The starting design is a 63-residue minibinder that rests its second and fourth helices against its target, a DUF4276 family protein from Cytophagales.

Target: MDLHIIPECYIDTKLLKIAVPPKGRYNHQKGCPNVMKLMQEKLRSDFALGIIDKDKVIMKYVEEFNDIIHIPDKLQLLKHPHRHHYLIFICPAPEKWMIATAEDAGLSLTDFGLPHDFDKLSKITKTSKSENDDPYSANFQQLFKEIKRKESPYWMIFSFWIAYLKANPYTADIGWLIQETERLVGNS

Starting binder: MKEELEKMSFRELYRLLYEYADKFDDAQDAVKSGAMTQEEYDATGYEEVIEMLLEAIADLHKR

Predicted structure:
Amino acid sequence: MDLHIIPECYIDTKLLKIAVPPKGRYNHQKGCPNVMKLMQEKLRSDFALGIIDKDKVIMKYVEEFNDIIHIPDKLQLLKHPHRHHYLIFICPAPEKWMIATAEDAGLSLTDFGLPHDFDKLSKITKTSKSENDDPYSANFQQLFKEIKRKESPYWMIFSFWIAYLKANPYTADIGWLIQETERLVGNS
Amino acid sequence: MKEELEKMSFRELYRLLYEYADKFDDAQDAVKSGAMTQEEYDATGYEEVIEMLLEAIADLHKR
Repeated sequence: MDLHIIPECYIDTKLLKIAVPPKGRYNHQKGCPNVMKLMQEKLRSDFALGIIDKDKVIMKYVEEFNDIIHIPDKLQLLKHPHRHHYLIFICPAPEKWMIATAEDAGLSLTDFGLPHDFDKLSKITKTSKSENDDPYSANFQQLFKEIKRKESPYWMIFSFWIAYLKANPYTADIGWLIQETERLVGNS
Repeated sequence: MKEELEKMSFRELYRLLYEYADKFDDAQDAVKSGAMTQEEYDATGYEEVIEMLLEAIADLHKR
């Protein structure tokens, strides 16, 4: 069970599922405050990986984390210096990230029945709270699978961080992780 | 299989992870729709292959 991996919202959960298939399910929490509370209280001494939208209000607990990898306007990886906790920020917002990574792969969201416009896309993603409520669920799935098939470097890095940390929850080699991320970015 | 995975780069493992994740999604949809039984799903071995791929990714730093 991948309940120690905690996406903040529905669309982050969908991105995460496509990027790295869960064992059972991921622990989707509704909003950054709930993610931080779960990590600080229930998972205090355990591994935890939060997936957070960068455009959200910064919580106090986030200030305890050290930024260890920053890919401007794409992704950020943070590590708590004293706990087995990590954060991934999707930058600057998941909708902008989807548009940017699709463009980098030579794709338009309009080819998948989705608006290639931040404001219109945000209205779609903000109205859906679950798979059952999202009339565009199949459209997002097709888009994400194609970006992943095109080997978008940012989808690859996102998948890499999650797969590696999930499998090395207490034993991750952070120096190597940084070096390998730099190699993947450089080869993009 | 396991020995072959230990020799793969992350990019090669990522391609296999994409392939098996797609099979996994299709199989889960087929179980939900009734096109596939749980016994047929369990026999695919897709979850086990995905676990092996994730283990190979996890071990990359040890090479």

On binder helix 2, F10 and Y14 meet a hydrophobic patch around target M156, while charged side chains pair with target E151 and K145. Helix 4 lies along target A163, Y164 and W176. All structures and binding outcomes here are computed predictions, not measurements.

Consider A58W, in binder helix 4. Does it raise, lower, or preserve predicted binding? It lowers it sharply. The alanine sits against target A167, its backbone hydrogen-bonded to target N168. With tryptophan, no reliable complex emerges, perhaps because the rigid double ring cannot fit. The template, meaning the best design so far, stays unchanged.

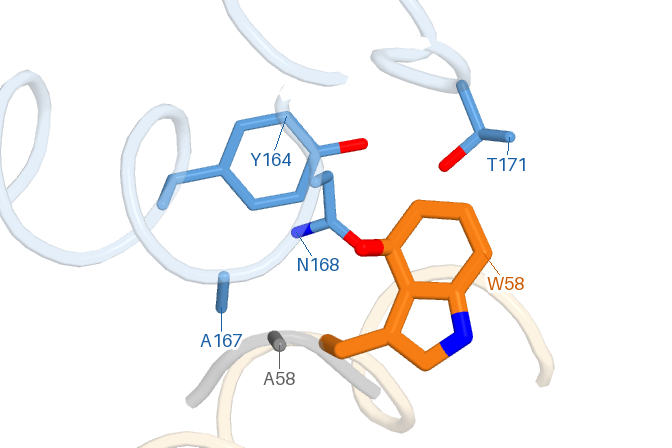
A58W near target A167 and N168, with the old side chain gray, the new one orange and target residues blue. Here and below, any dashes link polar atoms that lie close in one sampled model; the text goes by what most predictions agree on, which may be fewer bonds.

Is it true that F24I, in helix 2, would leave binding unaffected? No, predicted binding rises, and this candidate becomes the template. The phenylalanine touches target P21, whereas isoleucine finds no lasting partner here. Binder D25 gains a hydrogen bond to target Q141 and binder I57 reaches target Y164, suggesting that both helices settle better.

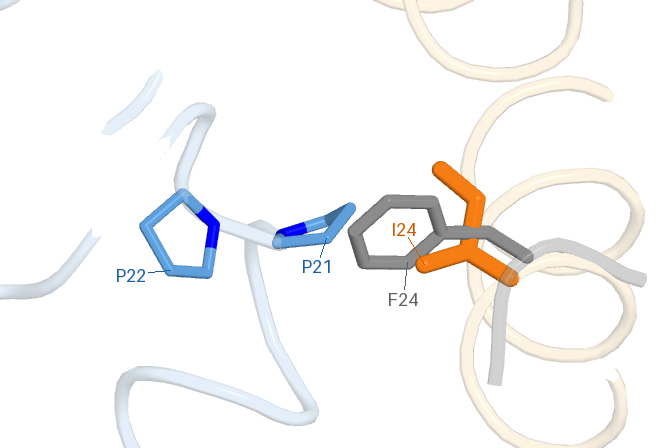
F24I beside target P21 and P22.

Is predicted binding impaired by H61R, in helix 4? Yes, so histidine stays. Arginine forms a salt bridge with target D173 but gives up histidine's packing and hydrogen bond with target Y164, which binder I57 also stops touching. The charge pair apparently cannot repay those losses.

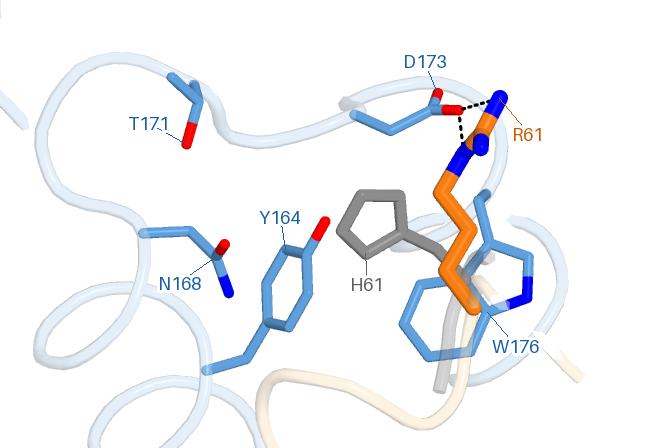
H61R among target Y164, D173 and W176.

Does pairing F10Y with Y14K, both in helix 2, help or hurt? It hurts predicted binding badly and is dropped. The original rings cover target M156, S159, F160 and L184, while the candidate has no dependable placement. Burying a hydroxyl and a charge there may be costly, but neither substitution can be blamed individually.

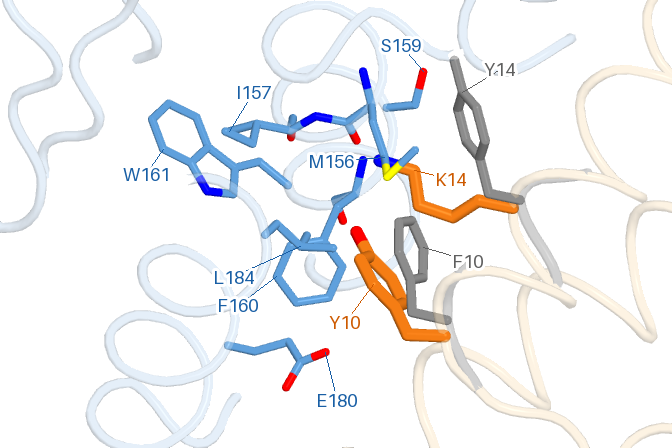
F10Y and Y14K laid onto the template's pose, near target M156, S159, F160 and L184.

For predicted binding, is E51Y in helix 4 an upgrade or a downgrade? A downgrade, so the template stands. Glutamate only grazes target K23, while tyrosine lies against it. Losing the attraction between opposite charges may outweigh the added packing.

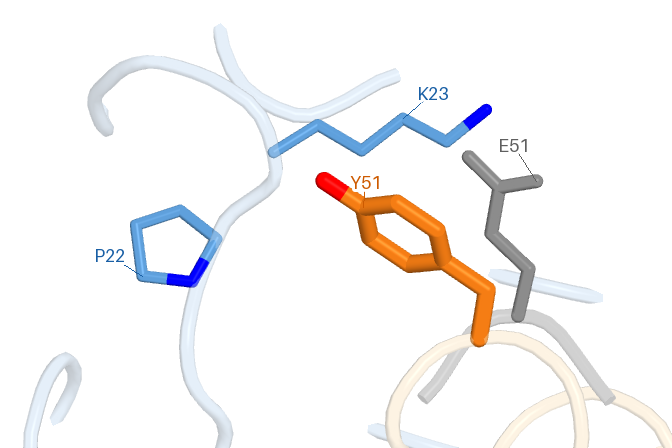
E51Y beside target P22 and K23.

What verdict describes the predicted binding consequence of Y14L? Improvement, and the substitution is kept. Leucine holds target M156 but releases S159. Binder Y18 now hydrogen-bonds to target S159 and the W155 backbone, leaving target K145 and R149, while binder F10 loses target M156. The smaller side chain plausibly lets Y18 find a better seat.

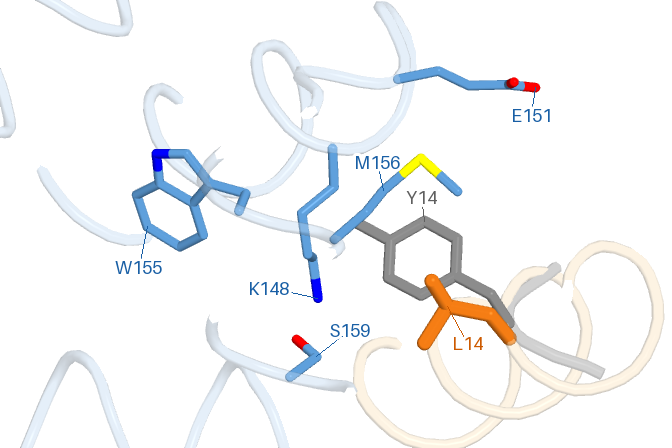
Y14L near target W155, M156 and S159.

Consider A58M. Does modelled binding rise, fall, or hold? It roughly holds, and the template keeps alanine. Methionine retains the contacts with target A167 and N168, and binder Q28 gains a hydrogen bond to target K17. Flexibility may let methionine fit where tryptophan does not.

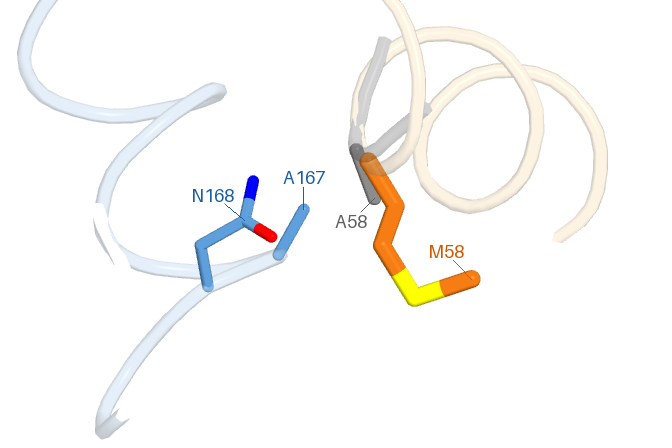
A58M beside target A167 and N168.

Would R11Y in helix 2 and H61Y in helix 4 together leave binding unaffected? No, predicted binding drops steeply, and neither is kept. The pair removes arginine's salt bridge to target E151 and histidine's hydrogen bond to target Y164, and no convincing bound arrangement remains. Either loss could matter.

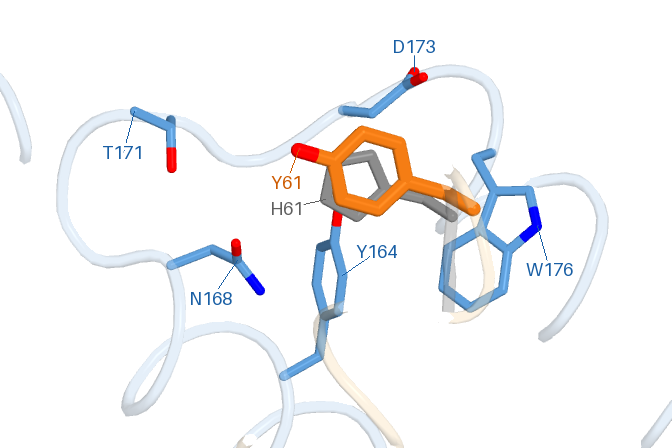
H61Y among target Y164, D173 and W176.

Is predicted binding impaired by L14A? Yes, severely, so leucine stays. Alanine hardly reaches target M156, binder Y18 loses its bond to the target W155 backbone, and binder I24 loses a contact it has by now made with target P21. Binder F10 and R15 gain contacts, but a methyl group seems too small to fill this site.

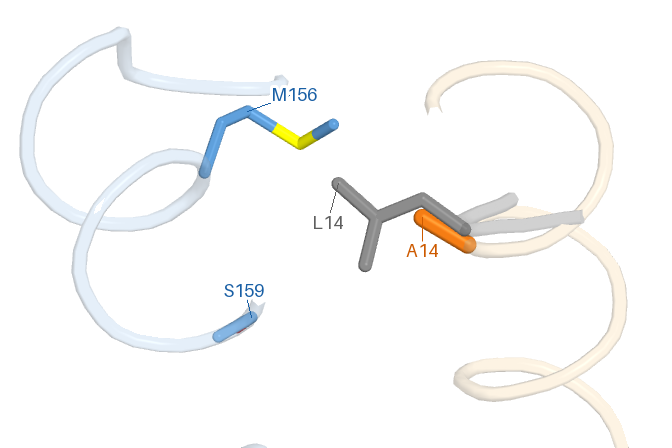
L14A beside target M156 and S159.

Does F10L help or hurt? It helps predicted binding greatly and joins the template. Leucine touches target F160 and L184 just as phenylalanine does. Binder L14 and I57 now also reach target F160, and binder R15 rests against target E151. Less bulk probably lets both helices close around the hydrophobic patch.

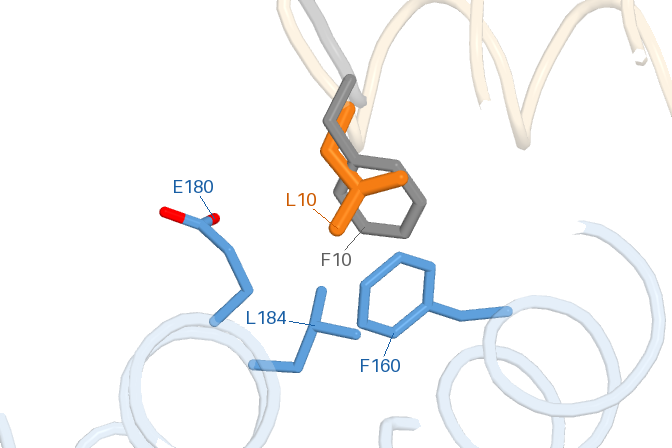
F10L near target F160, E180 and L184.

Is D25F, in helix 2, an upgrade or a downgrade for predicted binding? Neither; it is a sideways move that leaves the template unchanged. Aspartate's hydrogen bond to target Q141 gives way to ring packing against target I18 and Q141, and binder K32 pairs with target E131. The gains and the loss may cancel.

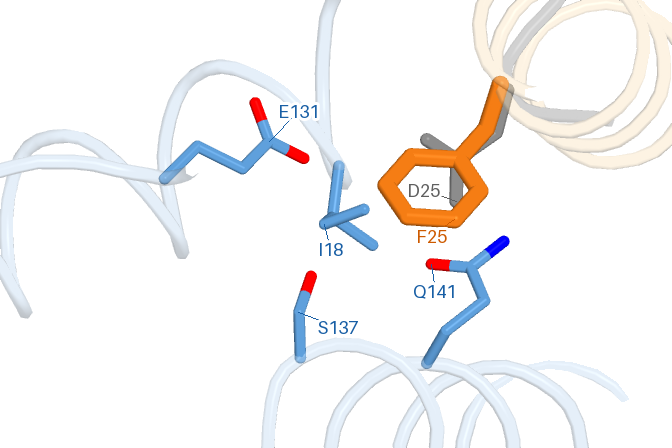
D25F near target I18, E131 and Q141.

What effect is D29E, also in helix 2, expected to have on binding? None, essentially, and it is not adopted. Aspartate hydrogen-bonds to target Q141 but sits near the negative charge of target E131. Glutamate engages neither consistently, perhaps shedding an attraction and a repulsion together.

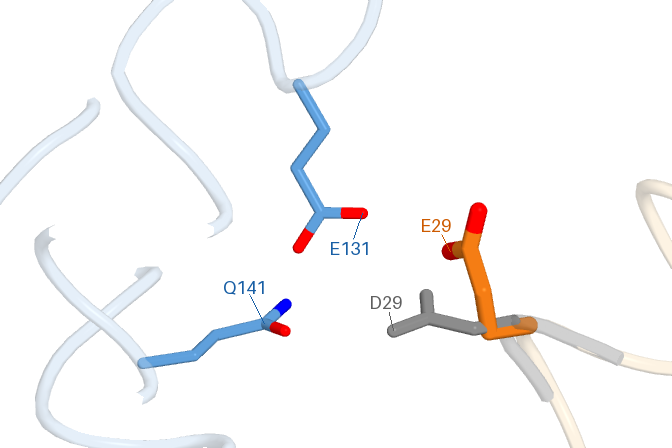
D29E beside target E131 and Q141.

Consider D25F together with A58G. Does the pair raise, lower, or preserve predicted binding? It raises it, and both enter the template. Phenylalanine again meets target I18 and Q141, while glycine gives up target A167 but keeps the backbone bond to target N168. Since D25F alone changes little, glycine appears to contribute, by itself or in combination. The contacts do not show why.

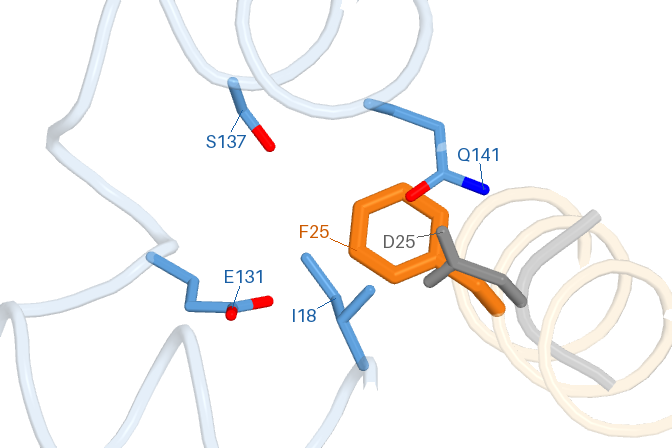
D25F with target I18, S137 and Q141.

Is it true that restoring tyrosine with L14Y would leave binding unaffected? No, predicted binding drops, and leucine remains. Tyrosine adds a hydrogen bond to the target F160 backbone but cedes target M156 to binder Y18. Binder I57 loses target F160 and Y164, suggesting that the ring crowds helix 4 away.

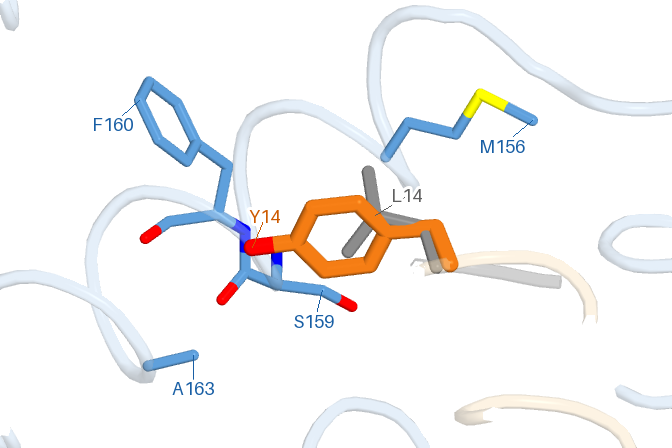
L14Y among target M156, S159, F160 and A163.

Is predicted binding impaired by Y18F, in helix 2? No, it is about the same, and the template retains tyrosine. Removing the hydroxyl ends the hydrogen bonds to target S159 and the W155 and M156 backbone, but the ring lies against target K148, W155 and M156. Nonpolar contact seems to compensate.

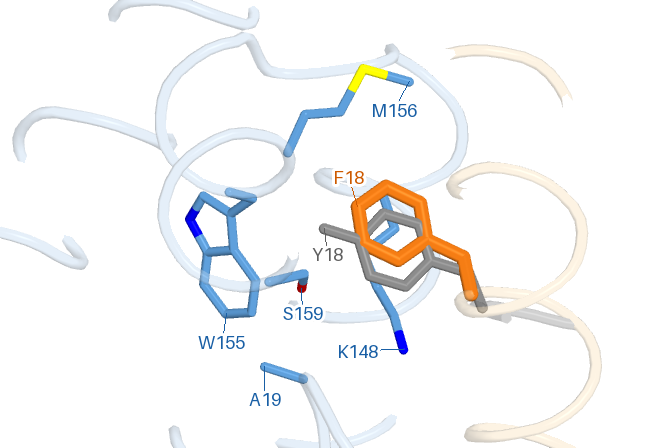
Y18F near target K148, W155, M156 and S159.

Does combining I57A and L60Y in helix 4 help or hurt? It hurts predicted binding, so both are set aside. Alanine loses isoleucine's hold on target F160, A163 and Y164, while tyrosine meets target W176 as leucine does. Binder H61 also loses its hydrogen bond to target Y164. The lost packing is a plausible cause, though neither substitution is tested alone.

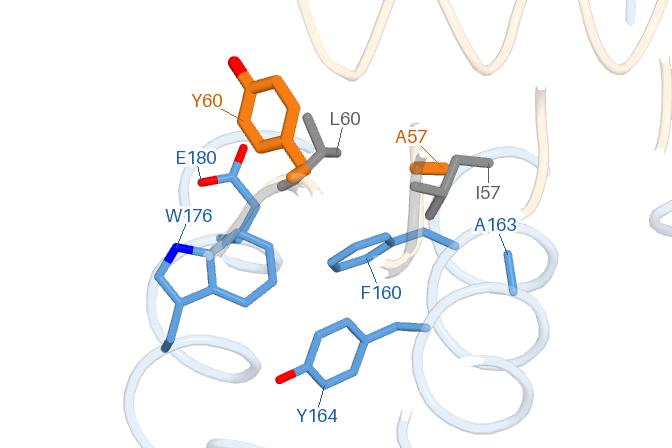
I57A and L60Y near target F160, A163, Y164 and W176.

The best design overall carries F10L, Y14L, F24I, D25F and A58G. It has a confidently modelled interface and is predicted to bind far better than the start.

Final binder: MKEELEKMSLRELLRLLYEYADKIFDAQDAVKSGAMTQEEYDATGYEEVIEMLLEAIGDLHKR

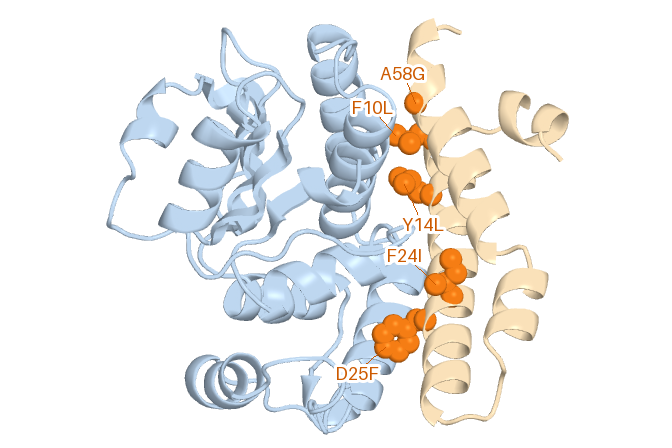
The final complex, with the target pale blue, the binder pale orange and side chains that differ from the start as orange spheres.

The predictions favor a binder that fits medium-sized aliphatic side chains around target M156, F160 and L184. Leucine suits binder positions 10 and 14, with I57 closing in from the other helix. The aromatic residues tried at 10 and 14 fare worse, and alanine at 14 much worse. Nearby, binder position 18 accepts either tyrosine or phenylalanine.

Around this core, the predictions favor binder H61 against target Y164, isoleucine over phenylalanine at 24, and glycine at 58 when paired with F25. The best design also keeps complementary charges: binder R11 and R15 facing target E151, binder D22 and D26 facing target K148 and K145, and glutamate at 51. They argue against tryptophan at 58, arginine at 61, tyrosine at 51, and making positions 10 and 14 more polar together.